Designing a minibinder against an Hpt domain

A phenylalanine lies among the helices of the site explored here, with aliphatic side chains around it and charged ones farther out. It belongs to our target, an Hpt domain-containing protein from Acetobacteraceae.

Target sequence, possibly one domain of the protein: MKAAVSGSAYVDPAQAVCHRRGVDILDPQIARELAAELPPDVFAEVLRTFEADLTRLAAEMQQAARQGDAEGCRRSAHALAGTAASIGAQALERVARLALGPDPRPTGQPELEEVQRILHATLQALRALPETCPRP

Starting binder, 64 residues: QNFYEKLKEIAKSPGKNPRGESLAKLLYELYKKIESEEERKRRERVVERFLPYFEERIKEEEKQ

In silico complex, binder last:
């Protein structure tokens, strides 16, 4: 692409957010918009709400899988993916959608472990966002 | 007109996700205080991202 001509493309805001192994845990554009456009206390409440919901939905997905409840797994994974997308948690959205798979069966243990690993990273990244915002 | 009314409706909906309803109410109260049309449009764009989330969570819990 010809982006190198403008010279400012090399400072990608996506790299200024939590970055590990070349995969952005959070969408930096969404994170920046939320931090810039919401008062700090409202922004913190958004983050707390989504942290709680992401945790709950992942736990529901795990519980359904342990019970052999394929429909419950699918519902929880869909809800987890959509919730993650709304807050810009793109790594978690991706693993939740992969856990759905094309086959309607309970989520397997490897997929559950990956969801939990990415959830933990996602929660850490969300908690860090208030520290990366301009302080009053 | 439409965004503001939708947010208000979601904030009033009962459900099993009280944090989601509380957040919708907080955003509605914040939005209600904005007098600048420019600021309102900016914040509306950001908050509108959450409308499908709130609606889906409320409907999902009511169906179960």
């Amino acid at each position: 692409m010809k982006a190198a001509v403008s010279g400012s493309a090399y400072v990608d805001p996506a790299q200024a957010v939590c970055h590990r192994r070349g995969v952005d845990i959070l969408d930096p554009q969404i994170a920046r918009e939320l931090a810039a456009e919401l008062p700090p206390d409202v922004f913190a409440e958004v983050l707390r709400t989504f942290e709680a919901d992401l945790t709950r939905l992942a736990a529901e997905m795990q519980q359904a899988a342990r019970q052999g409840d394929a429909e419950g797994c699918r519902r929880s994974a869909h809800a987890l993916a959509g919730t993650a997308a709304s807050i810009g948690a793109q790594a978690l959205e991706r693993v939740a959608r992969l856990a759905l798979g094309p086959d309607p069966r309970p989520t397997g243990q490897p997929e559950l472990e990956e969801v939990q690993r990415i959830l933990h990273a996602t929660l850490q990244a969300l908690r860090a966002l208030p520290e990366t915002c301009p302080r009053p | 007109q439409n965004f503001y009314e939708k947010l208000k409706e979601i904030a009033k909906s009962p459900g099993k996700n009280p944090r989601g309803e509380s957040l919708a109410k907080l955003l509605y109260e914040l939005y209600k205080k904005i007098e600048s049309e420019e600021e309102r449009k900016r914040r509306e764009r950001v908050v509108e991202r959450f409308l499908p989330y709130f609606e889906e969570r409320i409907k999902e819990e009511e169906k179960q």

All complexes here are modelled, and all binding outcomes are predicted rather than measured. Each design is made from the best so far, the incumbent, and compared with it. Substitutions are always in the binder.

How does Phe50Leu + Tyr53Phe compare with the starting design in affinity? Both sit in the binder's third helix. Phe50 nestles among target Leu34, Val46, Phe50, Ser86 and Ile87, while Tyr53 rests against target Phe50, Asp53 and Thr83 and hydrogen-bonds to that aspartate.

Prediction: It falls far short, with no reliable placement on the target. Leucine offers less surface and phenylalanine lacks the hydroxyl; either loss could be responsible.

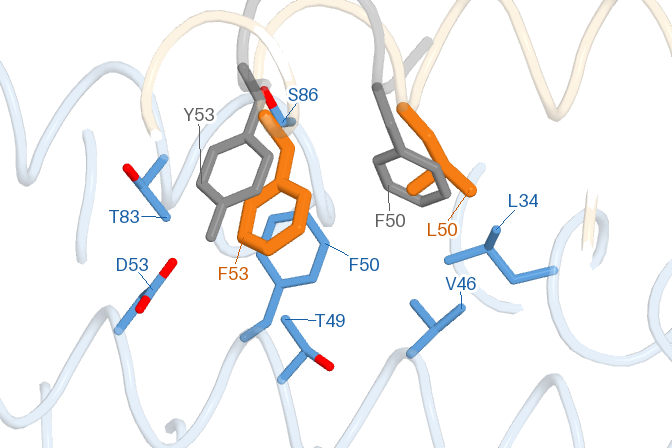
Phe50Leu + Tyr53Phe near target Leu34, Phe50, Asp53 and Thr83, with old side chains gray, new ones orange and target residues blue. Here and below, any dashes link polar atoms that lie close in one sampled model; a bond that most other predictions lack is treated as absent in the text.

What does Arg49Thr + Glu61Asp do to the interaction? In the third helix, Arg49 lies against target Ile30 and Ser86 and forms a salt bridge with Glu33. Glu61 has no steady partner.

Prediction: It loosens the interaction greatly, leaving the docking uncertain. Threonine, short and uncharged, is the likelier cause.

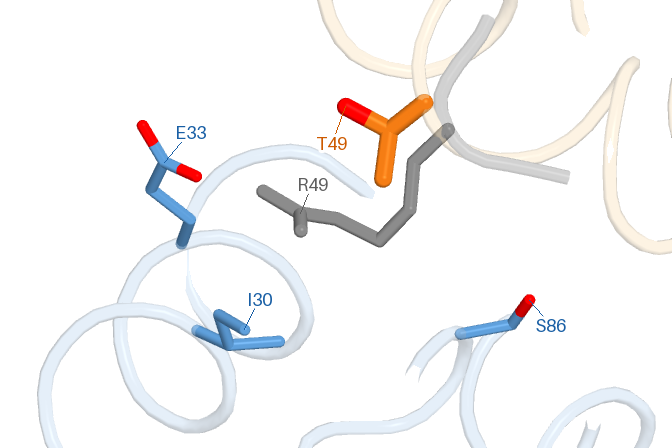
Arg49Thr, overlaid on the earlier pose, with target Ile30, Glu33 and Ser86.

What does Leu23Glu do to the strength of the complex? This second-helix leucine touches target Glu45, Val46 and Thr49.

Prediction: Weakens it, and no dependable pose emerges. A carboxylate is probably unwelcome against a valine and beside another glutamate.

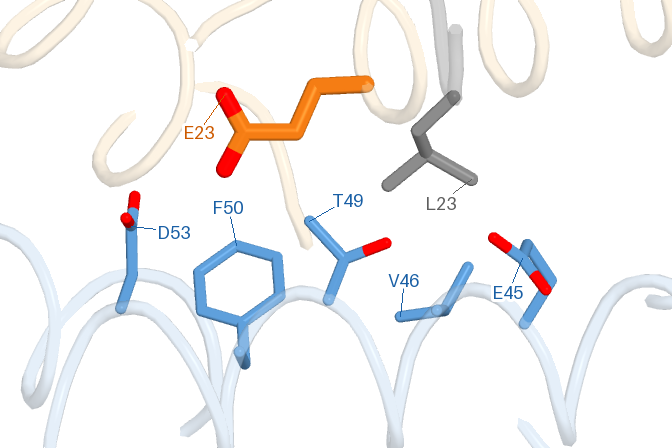
Leu23Glu, overlaid on the earlier pose, with target Glu45, Val46 and Thr49.

How does Leu30Val + Arg43Ile compare with the incumbent? Leu30, in the second helix, touches Pro39 in a target loop. Arg43, in the third, hydrogen-bonds to the backbone of target Glu37.

Prediction: It matches the incumbent closely and is not adopted. Val30 meets target Val42 instead, and Ile43 only grazes Glu37 and Leu38. New salt bridges, from binder Arg45 to target Glu37 and binder Arg57 to target Asp53, may offset the losses.

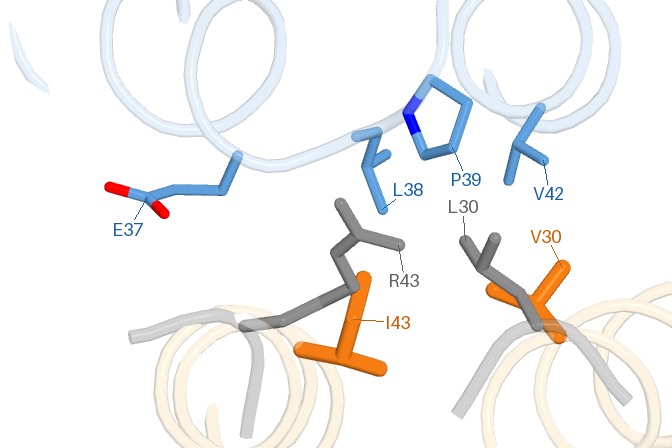
Leu30Val + Arg43Ile with target Glu37, Leu38, Pro39 and Val42.

What happens to the interaction with Tyr53Arg alone, which replaces the ring lying against target Phe50, Asp53 and Thr83?

Prediction: It loosens sharply, and the binder's position becomes doubtful. Arginine could in principle pair with the aspartate, but charge apparently cannot replace a broad aromatic face.

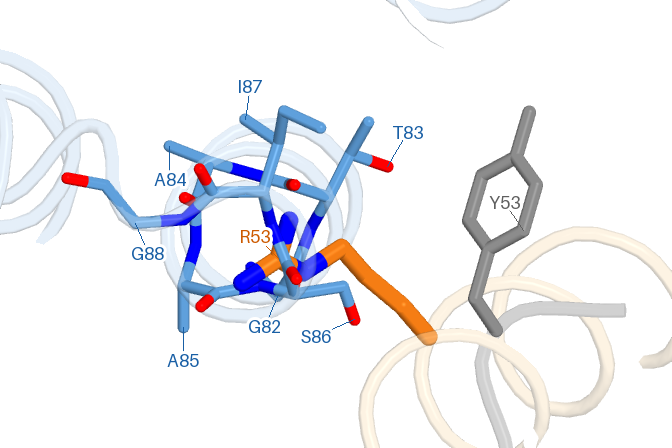
Tyr53Arg, overlaid on the earlier pose, with target Thr83, Ala85, Ser86 and Ile87.

What does Arg42His + Tyr53Val do to the complex? Third-helix Arg42 forms a salt bridge with target Glu37, and Tyr53 again gives up its place against target Phe50 and Asp53.

Prediction: Weakens it greatly, with no convincing arrangement. Valine lacks both ring and hydrogen-bond donor, though the mostly neutral histidine may also cost something.

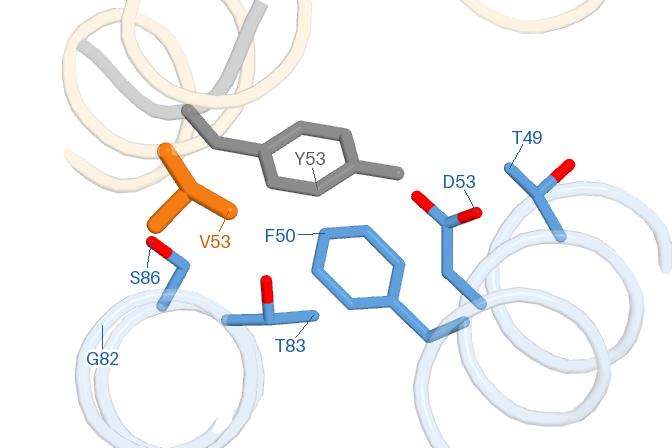
Tyr53Val, overlaid on the earlier pose, with target Phe50, Asp53 and Thr83.

How does Phe50Tyr + Tyr53His + Gln64Asp compare in affinity? The two original rings share target Phe50, while the terminal Gln64 makes no lasting contact.

Prediction: It falls far below the incumbent, and its pose is unreliable. A hydroxyl may suit the greasy pocket poorly, or histidine may be too small for position 53.

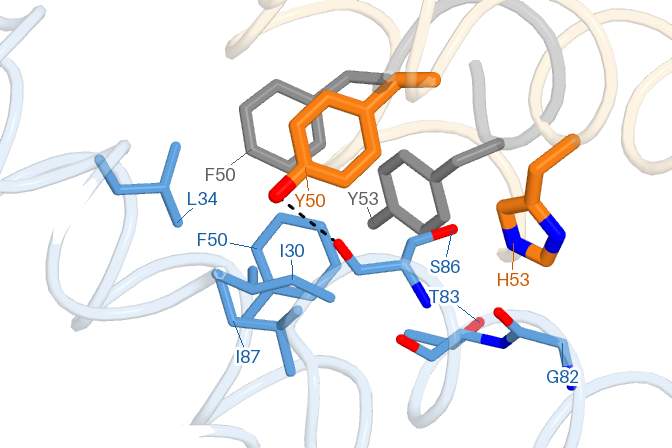
Phe50Tyr + Tyr53His with target Leu34, Phe50, Thr83 and Ile87.

What does Arg49Lys + Gln64Ala do to the interaction? Arg49 reaches target Ile30, Glu33 and Ser86; Gln64 has no regular partner.

Prediction: It loosens the interaction markedly, and the docking is unresolved. Lysine keeps the charge, so arginine's flat guanidinium group, with its several hydrogen-bond donors, may be what matters.

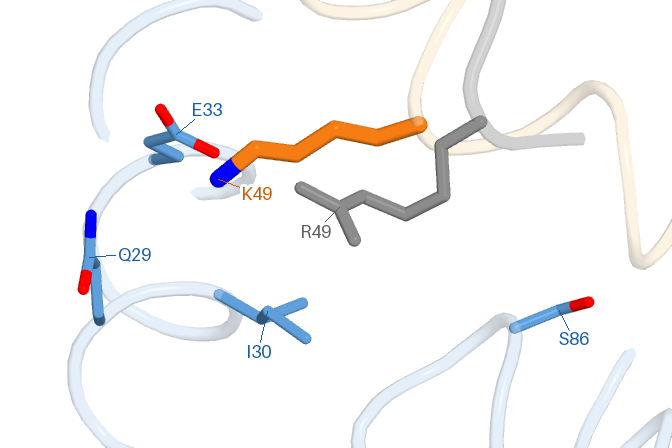
Arg49Lys, overlaid on the earlier pose, with target Ile30, Glu33 and Ser86.

What does Arg19Tyr + Arg45His do to the strength of the complex? Arg19, in a binder loop, touches target Ala52. Third-helix Arg45 just brushes target Glu33.

Prediction: Weakens it severely, with no trustworthy pose. Such light contacts hardly explain this, although shedding two positive charges near an acidic surface might contribute.

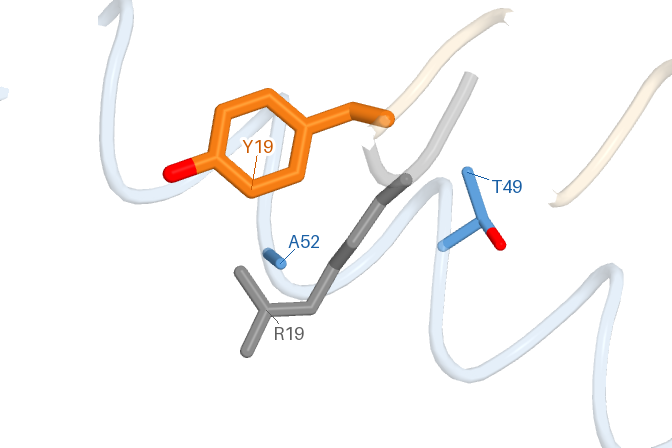
Arg19Tyr, overlaid on the earlier pose, with target Thr49 and Ala52.

How does Tyr53Lys + Glu60Gln measure up? Tyr53 covers target Phe50, Asp53 and Thr83, while Glu60, late in the third helix, skims target Ala79.

Prediction: It falls far short and cannot be placed with confidence. As with arginine, a flexible cation seems a poor substitute for the ring.

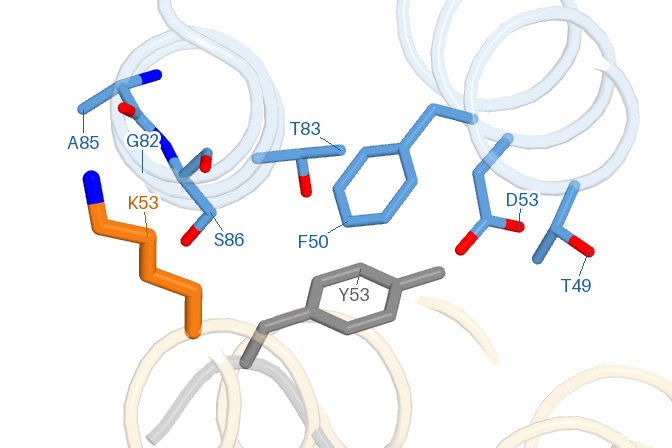
Tyr53Lys, overlaid on the earlier pose, with target Phe50, Asp53 and Thr83.

What does Leu30Phe do to the interaction? The leucine's one partner is target Pro39.

Prediction: It tightens the interaction, and this design becomes the incumbent. Phe30 spreads across target Glu37, Leu38 and Pro39, suggesting that a larger nonpolar face covers this corner better. Binder Arg57 gains a salt bridge to target Asp53, while binder Arg42 loses its bridge to Glu37.

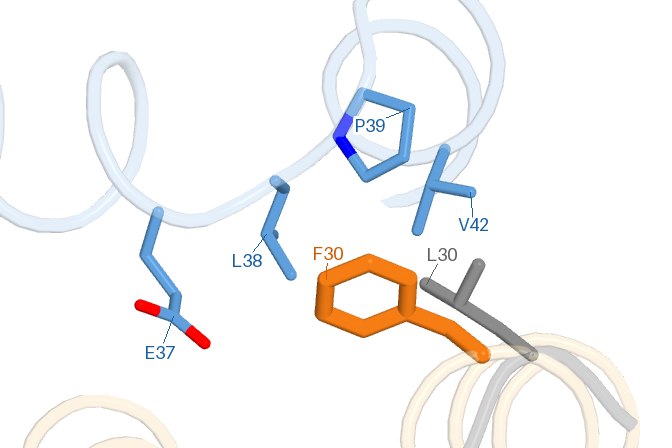
Leu30Phe with target Glu37, Leu38, Pro39 and Val42.

What does Arg19Met + Val46Ile + Tyr53Trp do to the complex? In the incumbent, Arg19 pairs with target Asp53 but lies near the like-charged Arg56. Third-helix Val46 touches target Glu33, Leu34 and Glu37, and Tyr53 retains its packing and hydrogen bond.

Prediction: Strengthens it, and all three carry forward. Trp53 keeps tyrosine's contacts, including the hydrogen bond to target Asp53, and adds Thr49. Ile46 trades target Leu34 for Leu38, and Met19 rests on Asp53. A wider ring that still donates a hydrogen bond plausibly helps, but the credit cannot be divided.

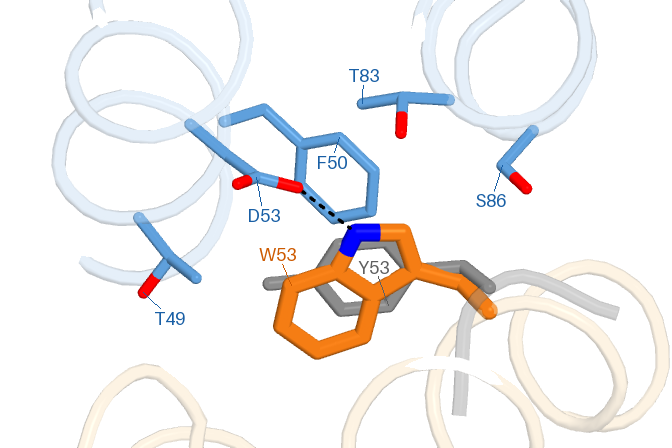
Tyr53Trp with target Thr49, Phe50, Asp53 and Thr83.

How does Leu26Phe + Glu60Ser compare with this incumbent? Second-helix Leu26 touches target Val42 and Glu45, and Glu60 now forms a salt bridge with target Arg56.

Prediction: It falls short. Phe26 adds target Asp41 to leucine's partners, but Ser60 holds on to nothing. The lost salt bridge may outweigh the extra packing, or the ring may fit less well.

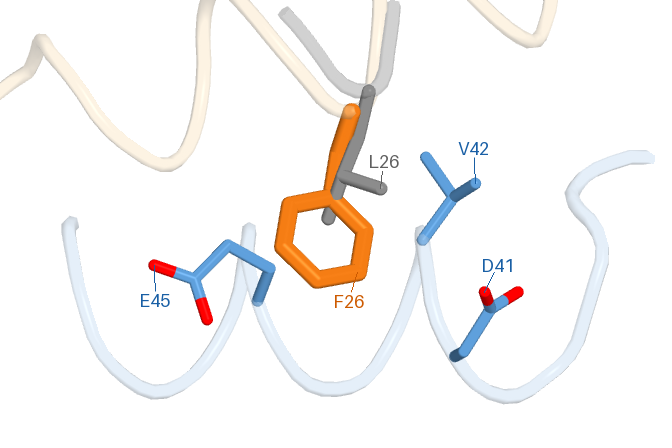
Leu26Phe with target Asp41, Val42 and Glu45.

What does Arg42Tyr + Arg57Phe do to the interaction? Arg42 again pairs with target Glu37. Third-helix Arg57, though close to target Arg56, bridges to Asp53 and hydrogen-bonds to Thr83.

Prediction: It loosens the interaction greatly, and no settled pose remains. Neither ring can form a salt bridge, which probably matters at these polar edges.

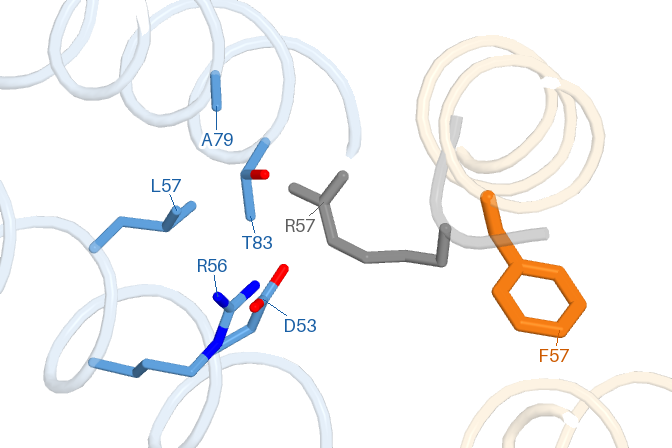
Arg57Phe, overlaid on the earlier pose, with target Asp53, Arg56 and Thr83.

What does Leu27Tyr + Arg57Ile + Glu60Ala do to the complex? Second-helix Leu27 touches target Val42, while Arg57 and Glu60 engage target Asp53, Thr83 and Arg56.

Prediction: Weakens it substantially, with the binding mode in doubt. Dismantling that polar network is a likely cause, though the bulkier Tyr27 could also interfere.

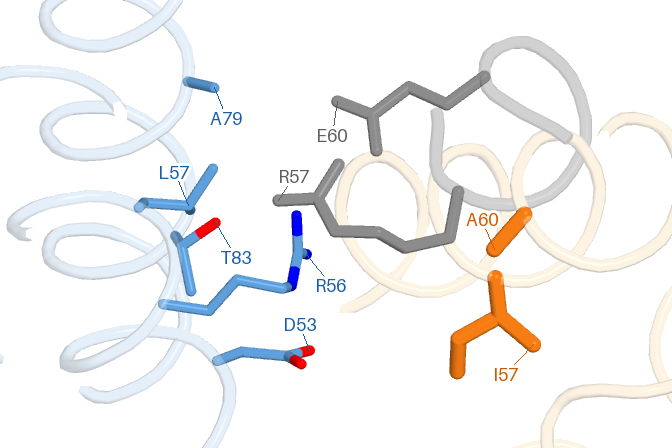
Arg57Ile + Glu60Ala with target Asp53, Arg56, Ala79 and Thr83.

How does Tyr31Phe + Trp53Tyr compare in affinity? Second-helix Tyr31 has no steady target contact, whereas Trp53 spans target Thr49, Phe50, Asp53 and Thr83.

Prediction: It falls far short. Tyr53 keeps the hydrogen bond but misses target Thr49, and binder Arg45, Arg49 and Arg57 lose links to target Glu33, Ser86 and Thr83, respectively. This points toward tryptophan, although Phe31, still away from the target, could act through the binder's fold.

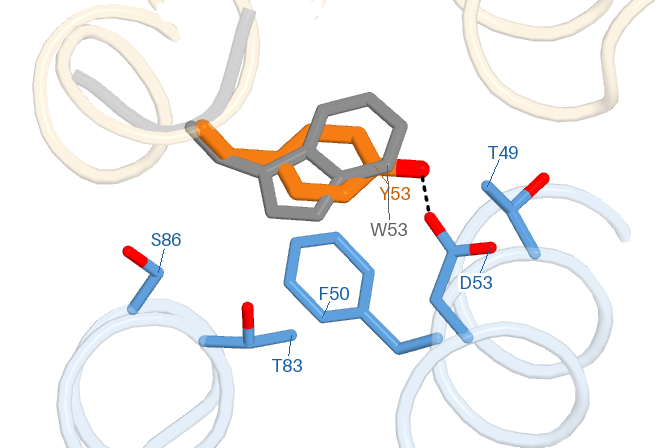
Trp53Tyr with target Thr49, Phe50, Asp53 and Thr83.

What does Lys33Gly + Lys63Ala do to the interaction? These lysines, in the second and third helices, make no lasting contact with the target.

Prediction: It tightens the interaction, and both substitutions stay. Neither new residue engages the target, so contacts do not explain the gain.

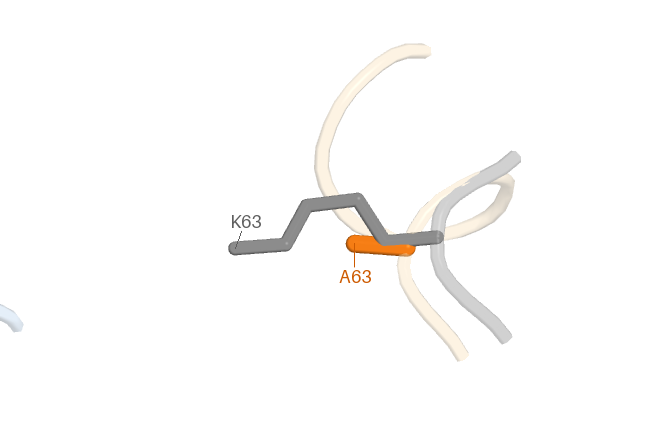
Lys63Ala, with no target residue near enough to be drawn.

What does Glu9Ser + Met19Arg do to the strength of the complex? First-helix Glu9 has no regular target partner, and Met19 lies on target Asp53.

Prediction: Strengthens it, giving a new incumbent. Ser9 stays off the interface, and Arg19 lies against target Arg56 despite their like charges. Binder Arg43 gains a salt bridge to target Glu37 as Arg42 loses one, and binder Val47 picks up target Leu38. A more positive binder may suit this acidic site, but neither substitution is isolated.

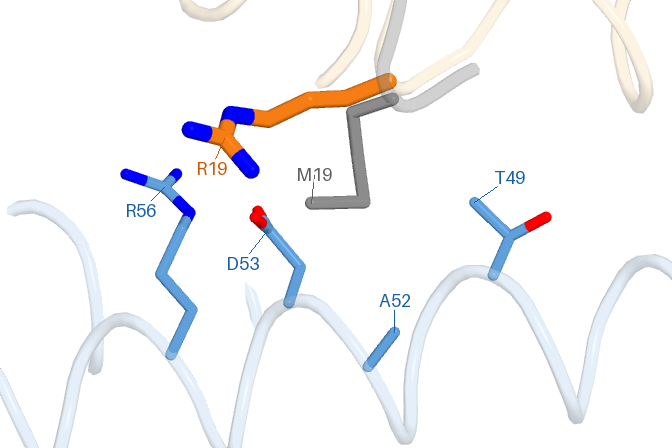
Met19Arg with target Thr49, Ala52, Asp53 and Arg56.

How does Ser22Lys + Leu23His + Trp53Tyr compare with the incumbent? In the second helix, Ser22 grazes target Glu45 and Arg48, and Leu23 touches Glu45, Val46 and Thr49. Trp53 covers target Thr49, Phe50, Asp53 and Thr83.

Prediction: It falls far short, without a credible pose. A polar residue at 23 and a smaller ring at 53 both echo earlier losses, and Lys22 may add to them.

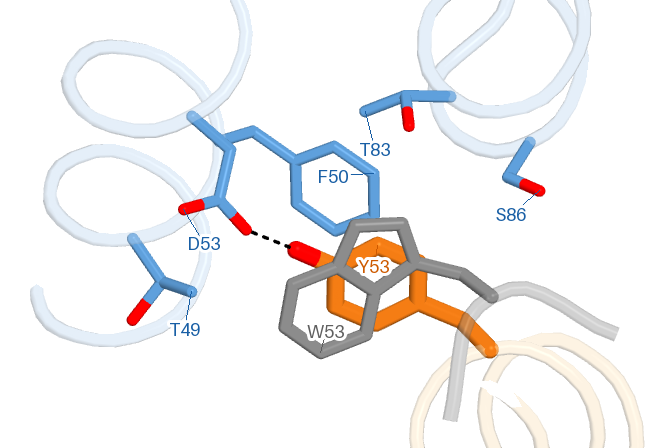
Trp53Tyr with target Thr49, Phe50, Asp53 and Thr83.

The best design is therefore the incumbent carrying Glu9Ser + Leu30Phe + Lys33Gly + Val46Ile + Tyr53Trp + Lys63Ala, with Arg19 restored. It is predicted to bind far better than the start, through a confidently modelled interface.

Final binder: QNFYEKLKSIAKSPGKNPRGESLAKLLYEFYKGIESEEERKRRERIVERFLPWFEERIKEEEAQ

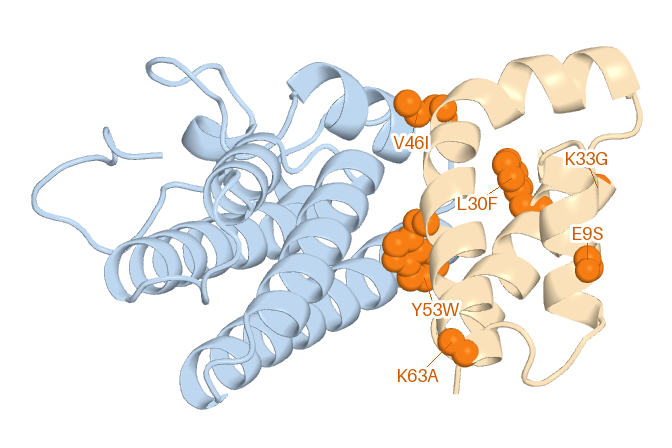
The whole final complex, with the target pale blue, the binder pale orange and side chains that differ from the start as orange spheres.

What does this target want? The predictions favor two aromatic binder residues against target Phe50: phenylalanine at 50 and, at 53, a large ring able to hydrogen-bond to target Asp53, apparently best supplied by tryptophan. Around them they favor nonpolar side chains, with binder Leu23, Leu26 and Leu27 along target Val42, Glu45 and Val46, Phe30 over target Leu38 and Pro39, and Ile46 against target Ile30 and Leu34.

At the edges, they favor binder Arg49, which finally hydrogen-bonds to the backbone of target Ala85 and Ser86, binder Arg57 facing target Asp53 and Thr83, and binder Glu60 facing target Arg56. An arginine also reaches target Glu37, though which one varies. They argue against polar residues at binder position 23, small or cationic ones at 53, threonine or lysine at 49, and nonpolar ones at 57, with the caution that most of these were tried alongside other substitutions.